Side-chain replacements in a minibinder against a Pseudomonas protein

The target was the polyhydroxyalkanoic acid system protein from Pseudomonas.

Target sequence: MAQEISITRFHALGLELAMDKARALVTDLSQQYGLKHQWSGNNASVKHGLTGITGQLKVAEDELRVYVDLNFLQRALKGLIEAEINKVLDSALT

Starting binder sequence: SNESKDTIKLKIAISKILITAHERFIFALKIIIELLEILLEASKKSGSKKFREELKERIKEKKERIKEYEKEVKKLEKILERLQKKLAS

Modelled complex:
Amino acid sequence: MAQEISITRFHALGLELAMDKARALVTDLSQQYGLKHQWSGNNASVKHGLTGITGQLKVAEDELRVYVDLNFLQRALKGLIEAEINKVLDSALT
Amino acid sequence: SNESKDTIKLKIAISKILITAHERFIFALKIIIELLEILLEASKKSGSKKFREELKERIKEKKERIKEYEKEVKKLEKILERLQKKLAS
Repeated sequence: MAQEISITRFHALGLELAMDKARALVTDLSQQYGLKHQWSGNNASVKHGLTGITGQLKVAEDELRVYVDLNFLQRALKGLIEAEINKVLDSALT
Repeated sequence: SNESKDTIKLKIAISKILITAHERFIFALKIIIELLEILLEASKKSGSKKFREELKERIKEKKERIKEYEKEVKKLEKILERLQKKLAS
């Protein structure tokens, strides 16, 4: 699995139209996949609650940037196992 | 619906990433349950009742989390199938 996704796509829509399309896309994806999303200016962040996967979308006059953090999966799985091992050790040693 | 092929391909990729992520969490939870069940069996001779009840509750919690992930995988697999048919048509 790739460690992260980072995509830049150039466009000729201009900022206003690109933002309109980006808002529609983020809403559609959020409804279909159960994502939480937030806009801050021309940037959106999205998060999938059960897996913790996050993404960012940055809209500009002539480009669109997409980032997805896939390294989070490895860290989350390690954390889950470590937390459970520690809970077991705490219980067994007291 | 006049969804572009690029949008359909994006949704297929998202669906596959999410399915894989859920399946990895399910696998990790199953390993944890196996560990907890081994400890529960080992605790029958010398472990306190409170310790055994705590292990049982943690096993139950992990099984409930697996059910949540499995339900989401089923939903995602249906979405993926529809998207793949749309792309093929």

All structures were modelled, and every statement about binding is a prediction drawn from those models rather than a measurement.

The first variant was p.Thr7Val + p.Leu29Tyr + p.Leu83Tyr. In the binder's first helix, Thr7 had no steady contact and Leu29 lay against target Leu80; in its second, Leu83 grazed target Tyr33. Predicted binding was improved, and the variant became the template, the best design so far and the basis for further replacements. Val7 met target Leu25, Tyr29 stayed on Leu80, and Tyr83 rested against target Gln32 with a hydrogen bond. Added nonpolar contact or the new bond may have helped, but no replacement could be credited alone.

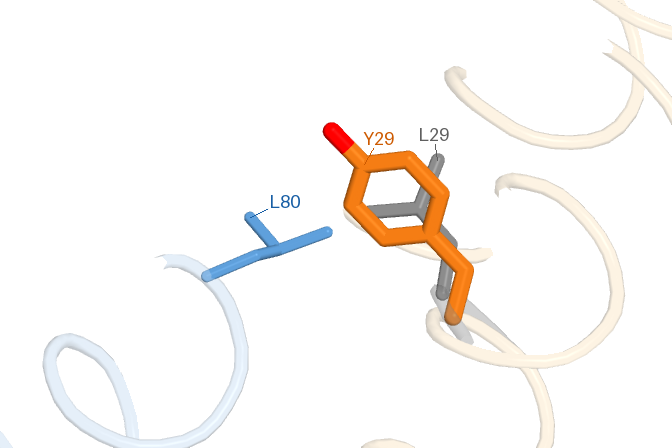
The p.Leu29Tyr replacement beside target Leu80, with the old side chain in gray, the new one in orange and target residues in blue. Each close-up shows one of several predicted models, with close polar atoms joined by dashes; the description keeps to bonds found in a majority of the models.

Next came p.Ala28Thr, at a first-helix alanine that only brushed target Leu77 and Leu80. This single replacement improved predicted binding and was carried forward. Thr28 reached target Ile81. Threonine's branched side chain probably filled space that alanine had left open beside these hydrophobic helical residues.

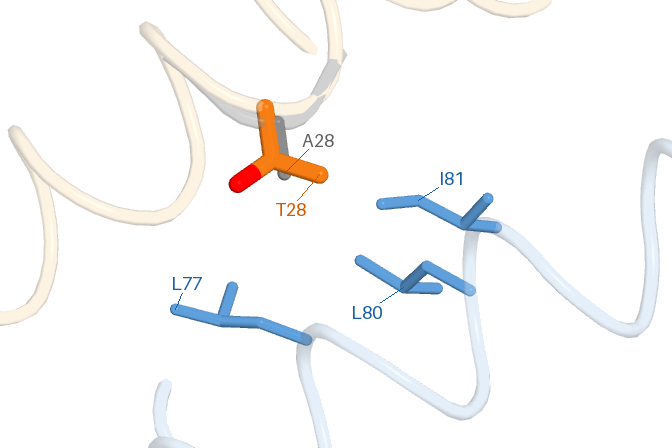
The p.Ala28Thr replacement with target Leu77, Leu80 and Ile81.

In p.Arg24Met + p.Tyr29Ile, the outgoing arginine lay against target Leu77 and the tyrosine against target Leu80. Predicted binding was greatly reduced, and the template stood. Met24 touched both Leu73 and Leu77 of the target, and Ile29 still met Leu80, so the contacts did not explain the drop. The loss of a charge or of a broad ring could have mattered.

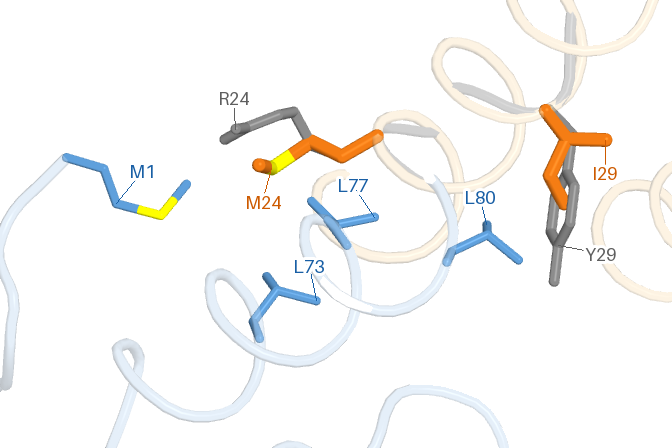
The p.Arg24Met + p.Tyr29Ile replacements near target Leu73, Leu77 and Leu80.

The variant p.Phe25Leu + p.Arg58Asn + p.Tyr69Pro altered both helices. Binder Phe25 spanned target Thr51, Leu73, Leu77 and Leu80, and Arg58 leaned on target Lys87. Tyr69 covered Leu50 in a target loop and hydrogen-bonded to its backbone. The combination reduced predicted binding and was dropped. Leu25 retained only Leu77, Asn58 hydrogen-bonded to target Glu84, and Pro69 touched Leu50 without the backbone bond. Poorer coverage of the hydrophobic patch was a likely cause, as was a helix-disrupting proline.

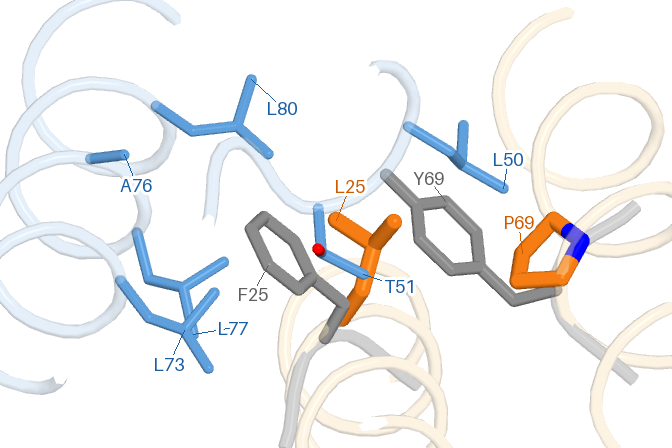
The p.Phe25Leu and p.Tyr69Pro replacements with target Leu50, Thr51, Leu73, Leu77 and Leu80.

In p.Phe25Glu + p.Arg58Gln + p.Glu72Gln, binder Phe25 and Arg58 started from those same contacts, while Glu72 lay beside target Leu50. A large reduction in predicted binding followed, and the template was retained. The binder could not be placed reliably, leaving no new contacts to interpret. Burying a carboxylate among leucines is costly, which made Glu25 a plausible but unproven cause.

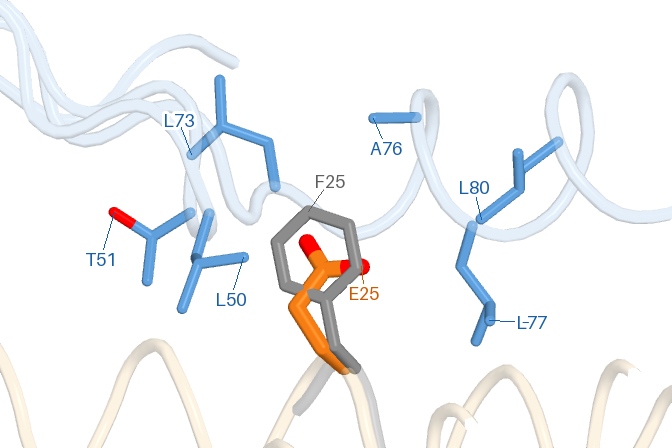
The p.Phe25Glu replacement near target Thr51, Leu73, Leu77 and Leu80.

The pair p.His22Ser + p.Tyr69His faced a loop of the target, where binder His22 touched Thr51 and binder Tyr69 held Leu50 and its backbone. Predicted binding was improved, and both replacements entered the template. Ser22 only skimmed Thr51, and His69 stayed on Leu50 without the hydrogen bond. Elsewhere, binder Leu18 and Ala21 gained target Ile53, and binder Glu72 hydrogen-bonded to target His48, although Val7 lost Leu25. Reduced bulk may have let the binder settle closer to the strands flanking the loop.

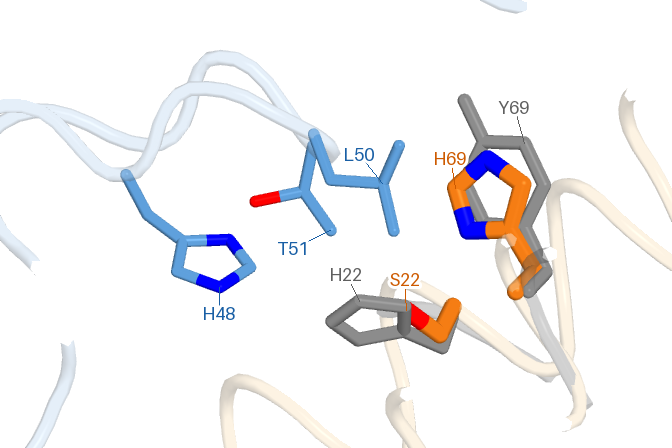
The p.His22Ser + p.Tyr69His replacements with target His48, Leu50 and Thr51.

The replacement p.Glu3Asp shortened a side chain in the binder's N-terminal loop that sat near the similarly charged target Asp28. It left predicted binding essentially unchanged and was not kept. Asp3 remained close to Asp28, so any repulsion presumably persisted. Binder Lys11 lost its hydrogen bond to target Gln32, and Val7 regained Leu25, with no evident net effect.

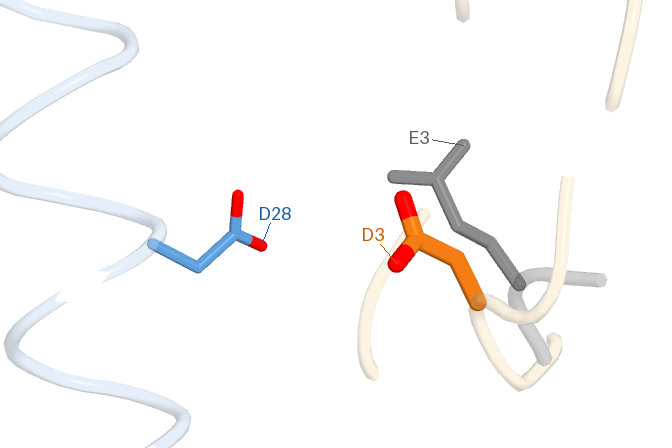
The p.Glu3Asp replacement beside target Asp28.

The next variant was p.Ala21Arg + p.Ile32Asp + p.Arg58Thr. Binder Ala21 nestled among target Thr51, Ile53 and Leu73, and Ile32 met target Leu80, Ile81 and Glu84. Arg58 lay along Lys87 and now formed a salt bridge with Glu84. Predicted binding was sharply reduced, and the variant was discarded. No dependable arrangement of the complex emerged. Arginine may have overfilled the alanine's site, aspartate brought negative charge to a greasy patch beside Glu84, and threonine could not form the salt bridge. These possible causes could not be separated.

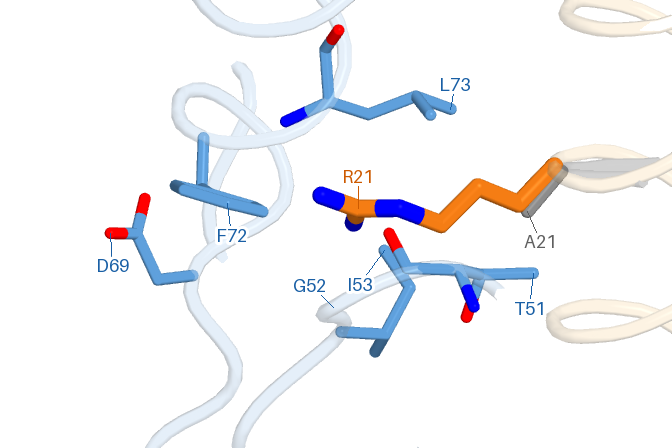
The p.Ala21Arg replacement, laid onto the earlier design's pose, near target Thr51, Ile53 and Leu73.

In p.Lys11Val + p.Leu18Tyr + p.Arg58Phe, the outgoing Lys11 formed a salt bridge with target Asp28, hydrogen-bonded to Gln32 and lay across Leu29 and Tyr33. Binder Leu18 touched target Tyr33, His48 and Ile53, and Arg58 paired with Glu84. Here predicted binding was greatly reduced, so the template stayed. Val11 kept only a backbone hydrogen bond to Tyr33. Tyr18 additionally reached target Leu35, and Phe58 spread over target Lys87, Val88 and Ser91. The new aromatic contacts apparently did not make up for the lost charge pairs, though crowding by the rings was also possible.

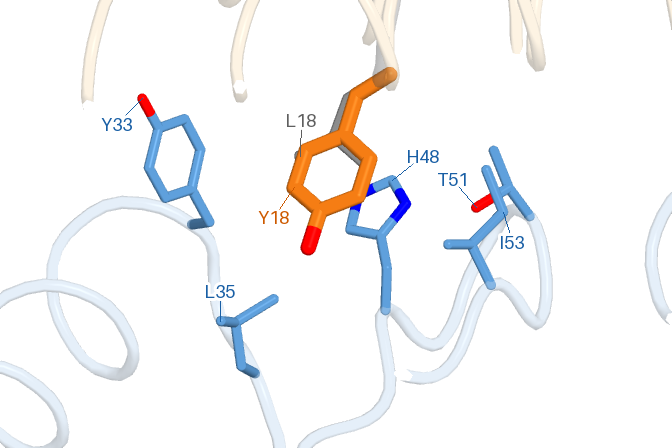
The p.Leu18Tyr replacement with target Tyr33, Leu35, His48 and Ile53.

Neither binder residue replaced in p.Leu35Phe + p.Arg52Gln had a steady contact with the target. Predicted binding was about the same, and neither replacement was adopted. Phe35 just reached target Val88, while Gln52 remained out of contact. Both positions probably lay too far from the target to contribute much.

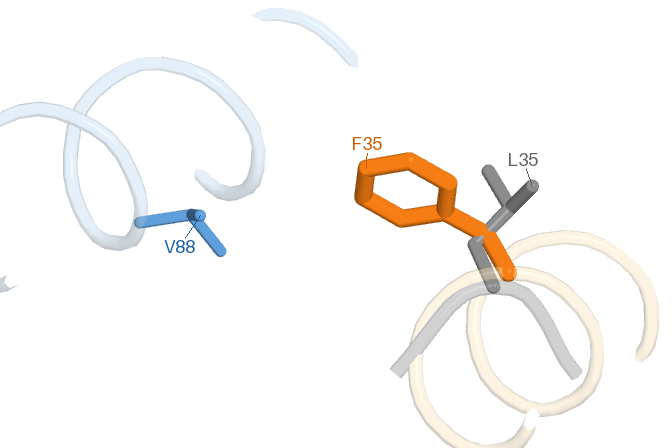
The p.Leu35Phe replacement near target Val88.

With p.Ile32Leu, the binder isoleucine resting on target Leu80, Ile81 and Glu84 was exchanged for its isomer. There was no appreciable change in predicted binding, and Ile32 was retained. Leucine met the same target residues, suggesting that hydrophobic volume mattered more here than the position of the branch.

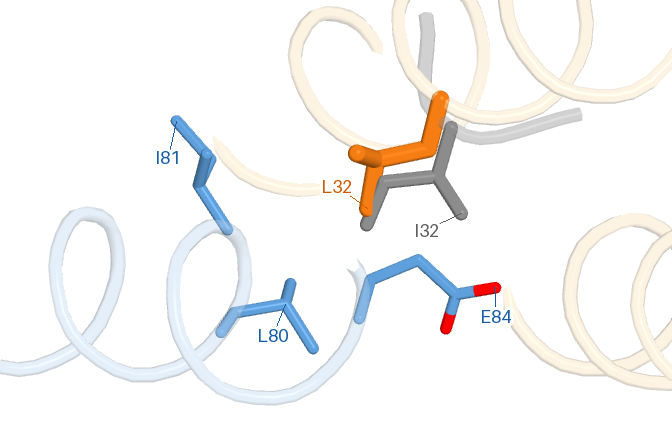
The p.Ile32Leu replacement with target Leu80, Ile81 and Glu84.

The variant p.Tyr29Phe + p.His69Tyr + p.Tyr83Asp revisited binder residues that touched target Leu80, Leu50 and Gln32, respectively. Predicted binding was effectively unchanged, and the template was kept. Phe29 stayed on Leu80, Tyr69 restored the bond to the Leu50 backbone, and Asp83 lost Gln32 and only grazed Tyr33. Unless the effects cancelled, the hydroxyl at 29 and the hydrogen bond at 83 were dispensable. The tolerance of Tyr69 also hinted that Ser22 had mattered more than His69 in their joint gain.

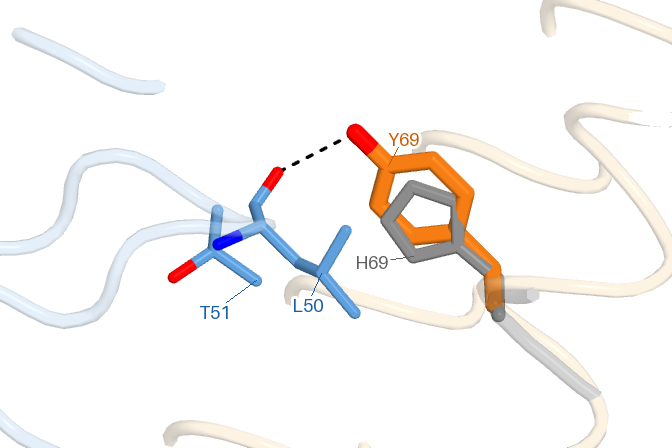
The p.His69Tyr replacement with target Leu50 and Thr51.

In p.Lys5Arg + p.Arg65Met + p.Tyr83Asn, binder Lys5 had no steady partner, Arg65 brushed target Leu50, and Tyr83 hydrogen-bonded to target Gln32. These replacements also left predicted binding about level and were set aside. Arg5 found no partner, Met65 remained at the fringe of Leu50, and Asn83 gave up Gln32. The result again suggested that this bond at the edge of the interface was worth little.

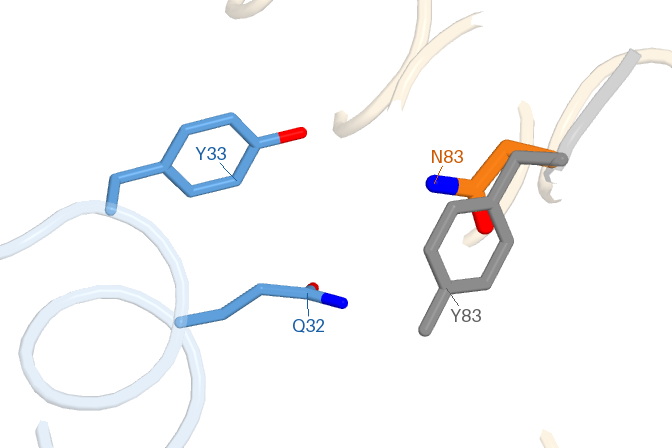
The p.Tyr83Asn replacement near target Gln32 and Tyr33.

The variant p.Lys11Tyr + p.Ala21Asn + p.His69Thr replaced the binder lysine paired with target Asp28, the alanine tucked against target Thr51, Ile53 and Leu73, and the histidine on target Leu50. Predicted binding was reduced by a wide margin, and the variant went no further. Its position on the target was too uncertain to assign contacts. Tyrosine could not supply lysine's charge, and asparagine may have been too large and polar for position 21, but neither was tested alone.

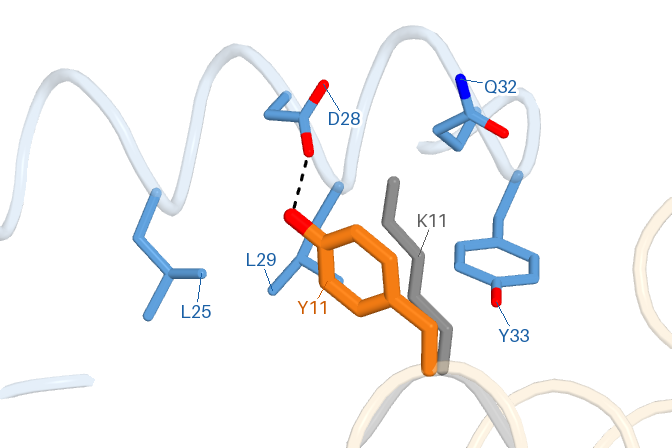
The p.Lys11Tyr replacement near target Asp28, Leu29, Gln32 and Tyr33.

The replacement p.Arg65Met was then made by itself, at the second-helix arginine that brushed target Leu50. Predicted binding was essentially unchanged, and arginine stayed. Methionine made similarly faint contact, probably too little for its hydrophobic character to count.

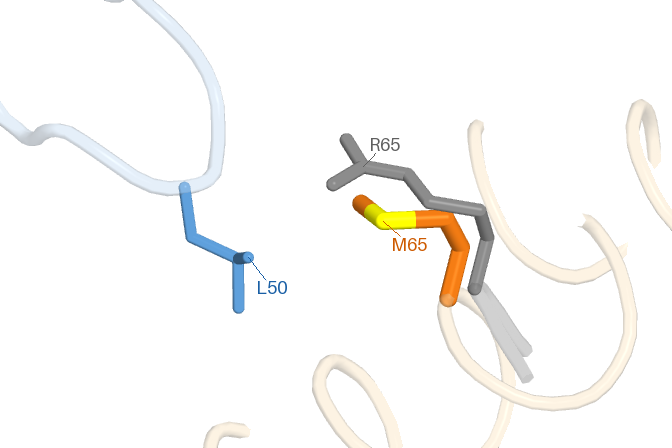
The p.Arg65Met replacement near target Leu50.

In p.Val73Ile, a second-helix valine without steady target contact was enlarged. The template was retained, with predicted binding all but unchanged. Ile73 likewise made no steady contact, so the extra carbon presumably added nothing to the interface.

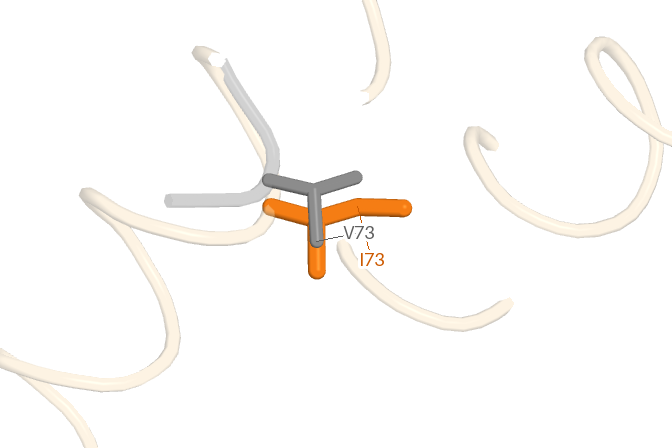
The p.Val73Ile replacement, with no target residue close enough to be drawn.

The pair p.Glu68Lys + p.Arg82Lys involved binder residues that skimmed target Leu50 and Gln32, respectively. It left predicted binding about the same and was not carried forward. Lys68 settled against Leu50, while Lys82 still only skimmed Gln32. Even a charge reversal seemed to be tolerated at this rim, perhaps because the neighbouring Leu50 is uncharged.

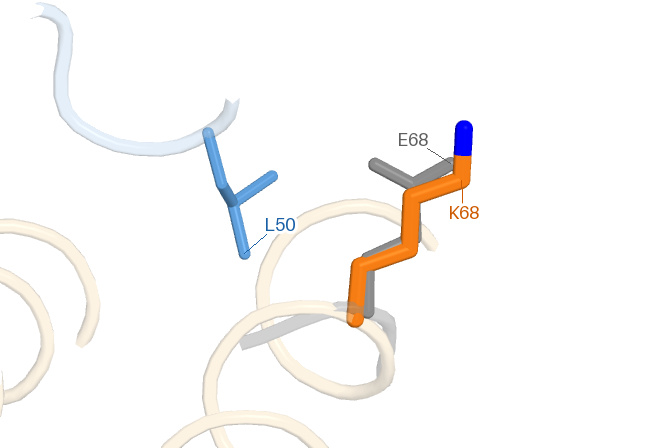
The p.Glu68Lys replacement beside target Leu50.

The best design overall carried p.Thr7Val + p.His22Ser + p.Ala28Thr + p.Leu29Tyr + p.Tyr69His + p.Leu83Tyr. Its predicted binding was greatly improved over that of the starting binder, and its interface was modelled with confidence.

Final binder sequence: SNESKDVIKLKIAISKILITASERFIFTYKIIIELLEILLEASKKSGSKKFREELKERIKEKKERIKEHEKEVKKLEKILERYQKKLAS

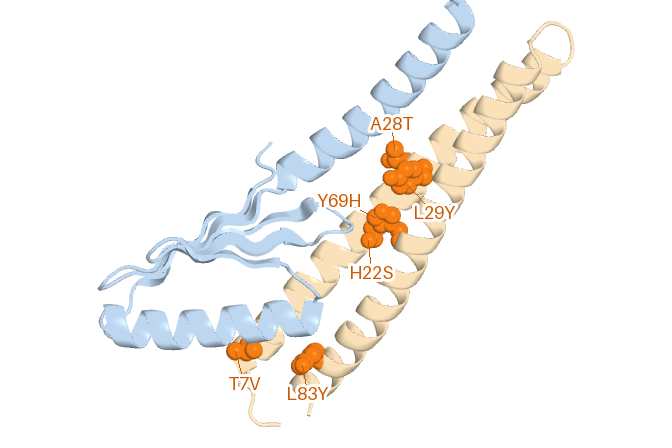
The final complex, with the target in pale blue, the binder in pale orange and side chains that differ from the start as orange spheres.

The predictions favored a binder that covered the target's hydrophobic Leu73, Leu77, Leu80 and Ile81. This called for a broad aromatic ring at binder position 25, threonine rather than alanine at 28, tyrosine or phenylalanine at 29, and isoleucine or leucine at 32. Near target Thr51 and Ile53, they favored small side chains at binder positions 21 and 22, with Leu18 alongside and histidine or tyrosine at 69 against target Leu50. Positive charges flanked this core, with binder Lys11 paired to target Asp28 and binder Arg58 and Lys62 to target Glu84.

The predictions disfavored variants that put charge at binder positions 25 or 32, enlarged Ala21, removed Lys11 or Arg58, placed proline in the second helix, or combined Met24 with Ile29. These warnings all came from combined replacements, so individual blame remained uncertain. Peripheral binder positions such as 35, 65, 68, 73 and 83 tolerated the replacements tried and offered little further predicted gain.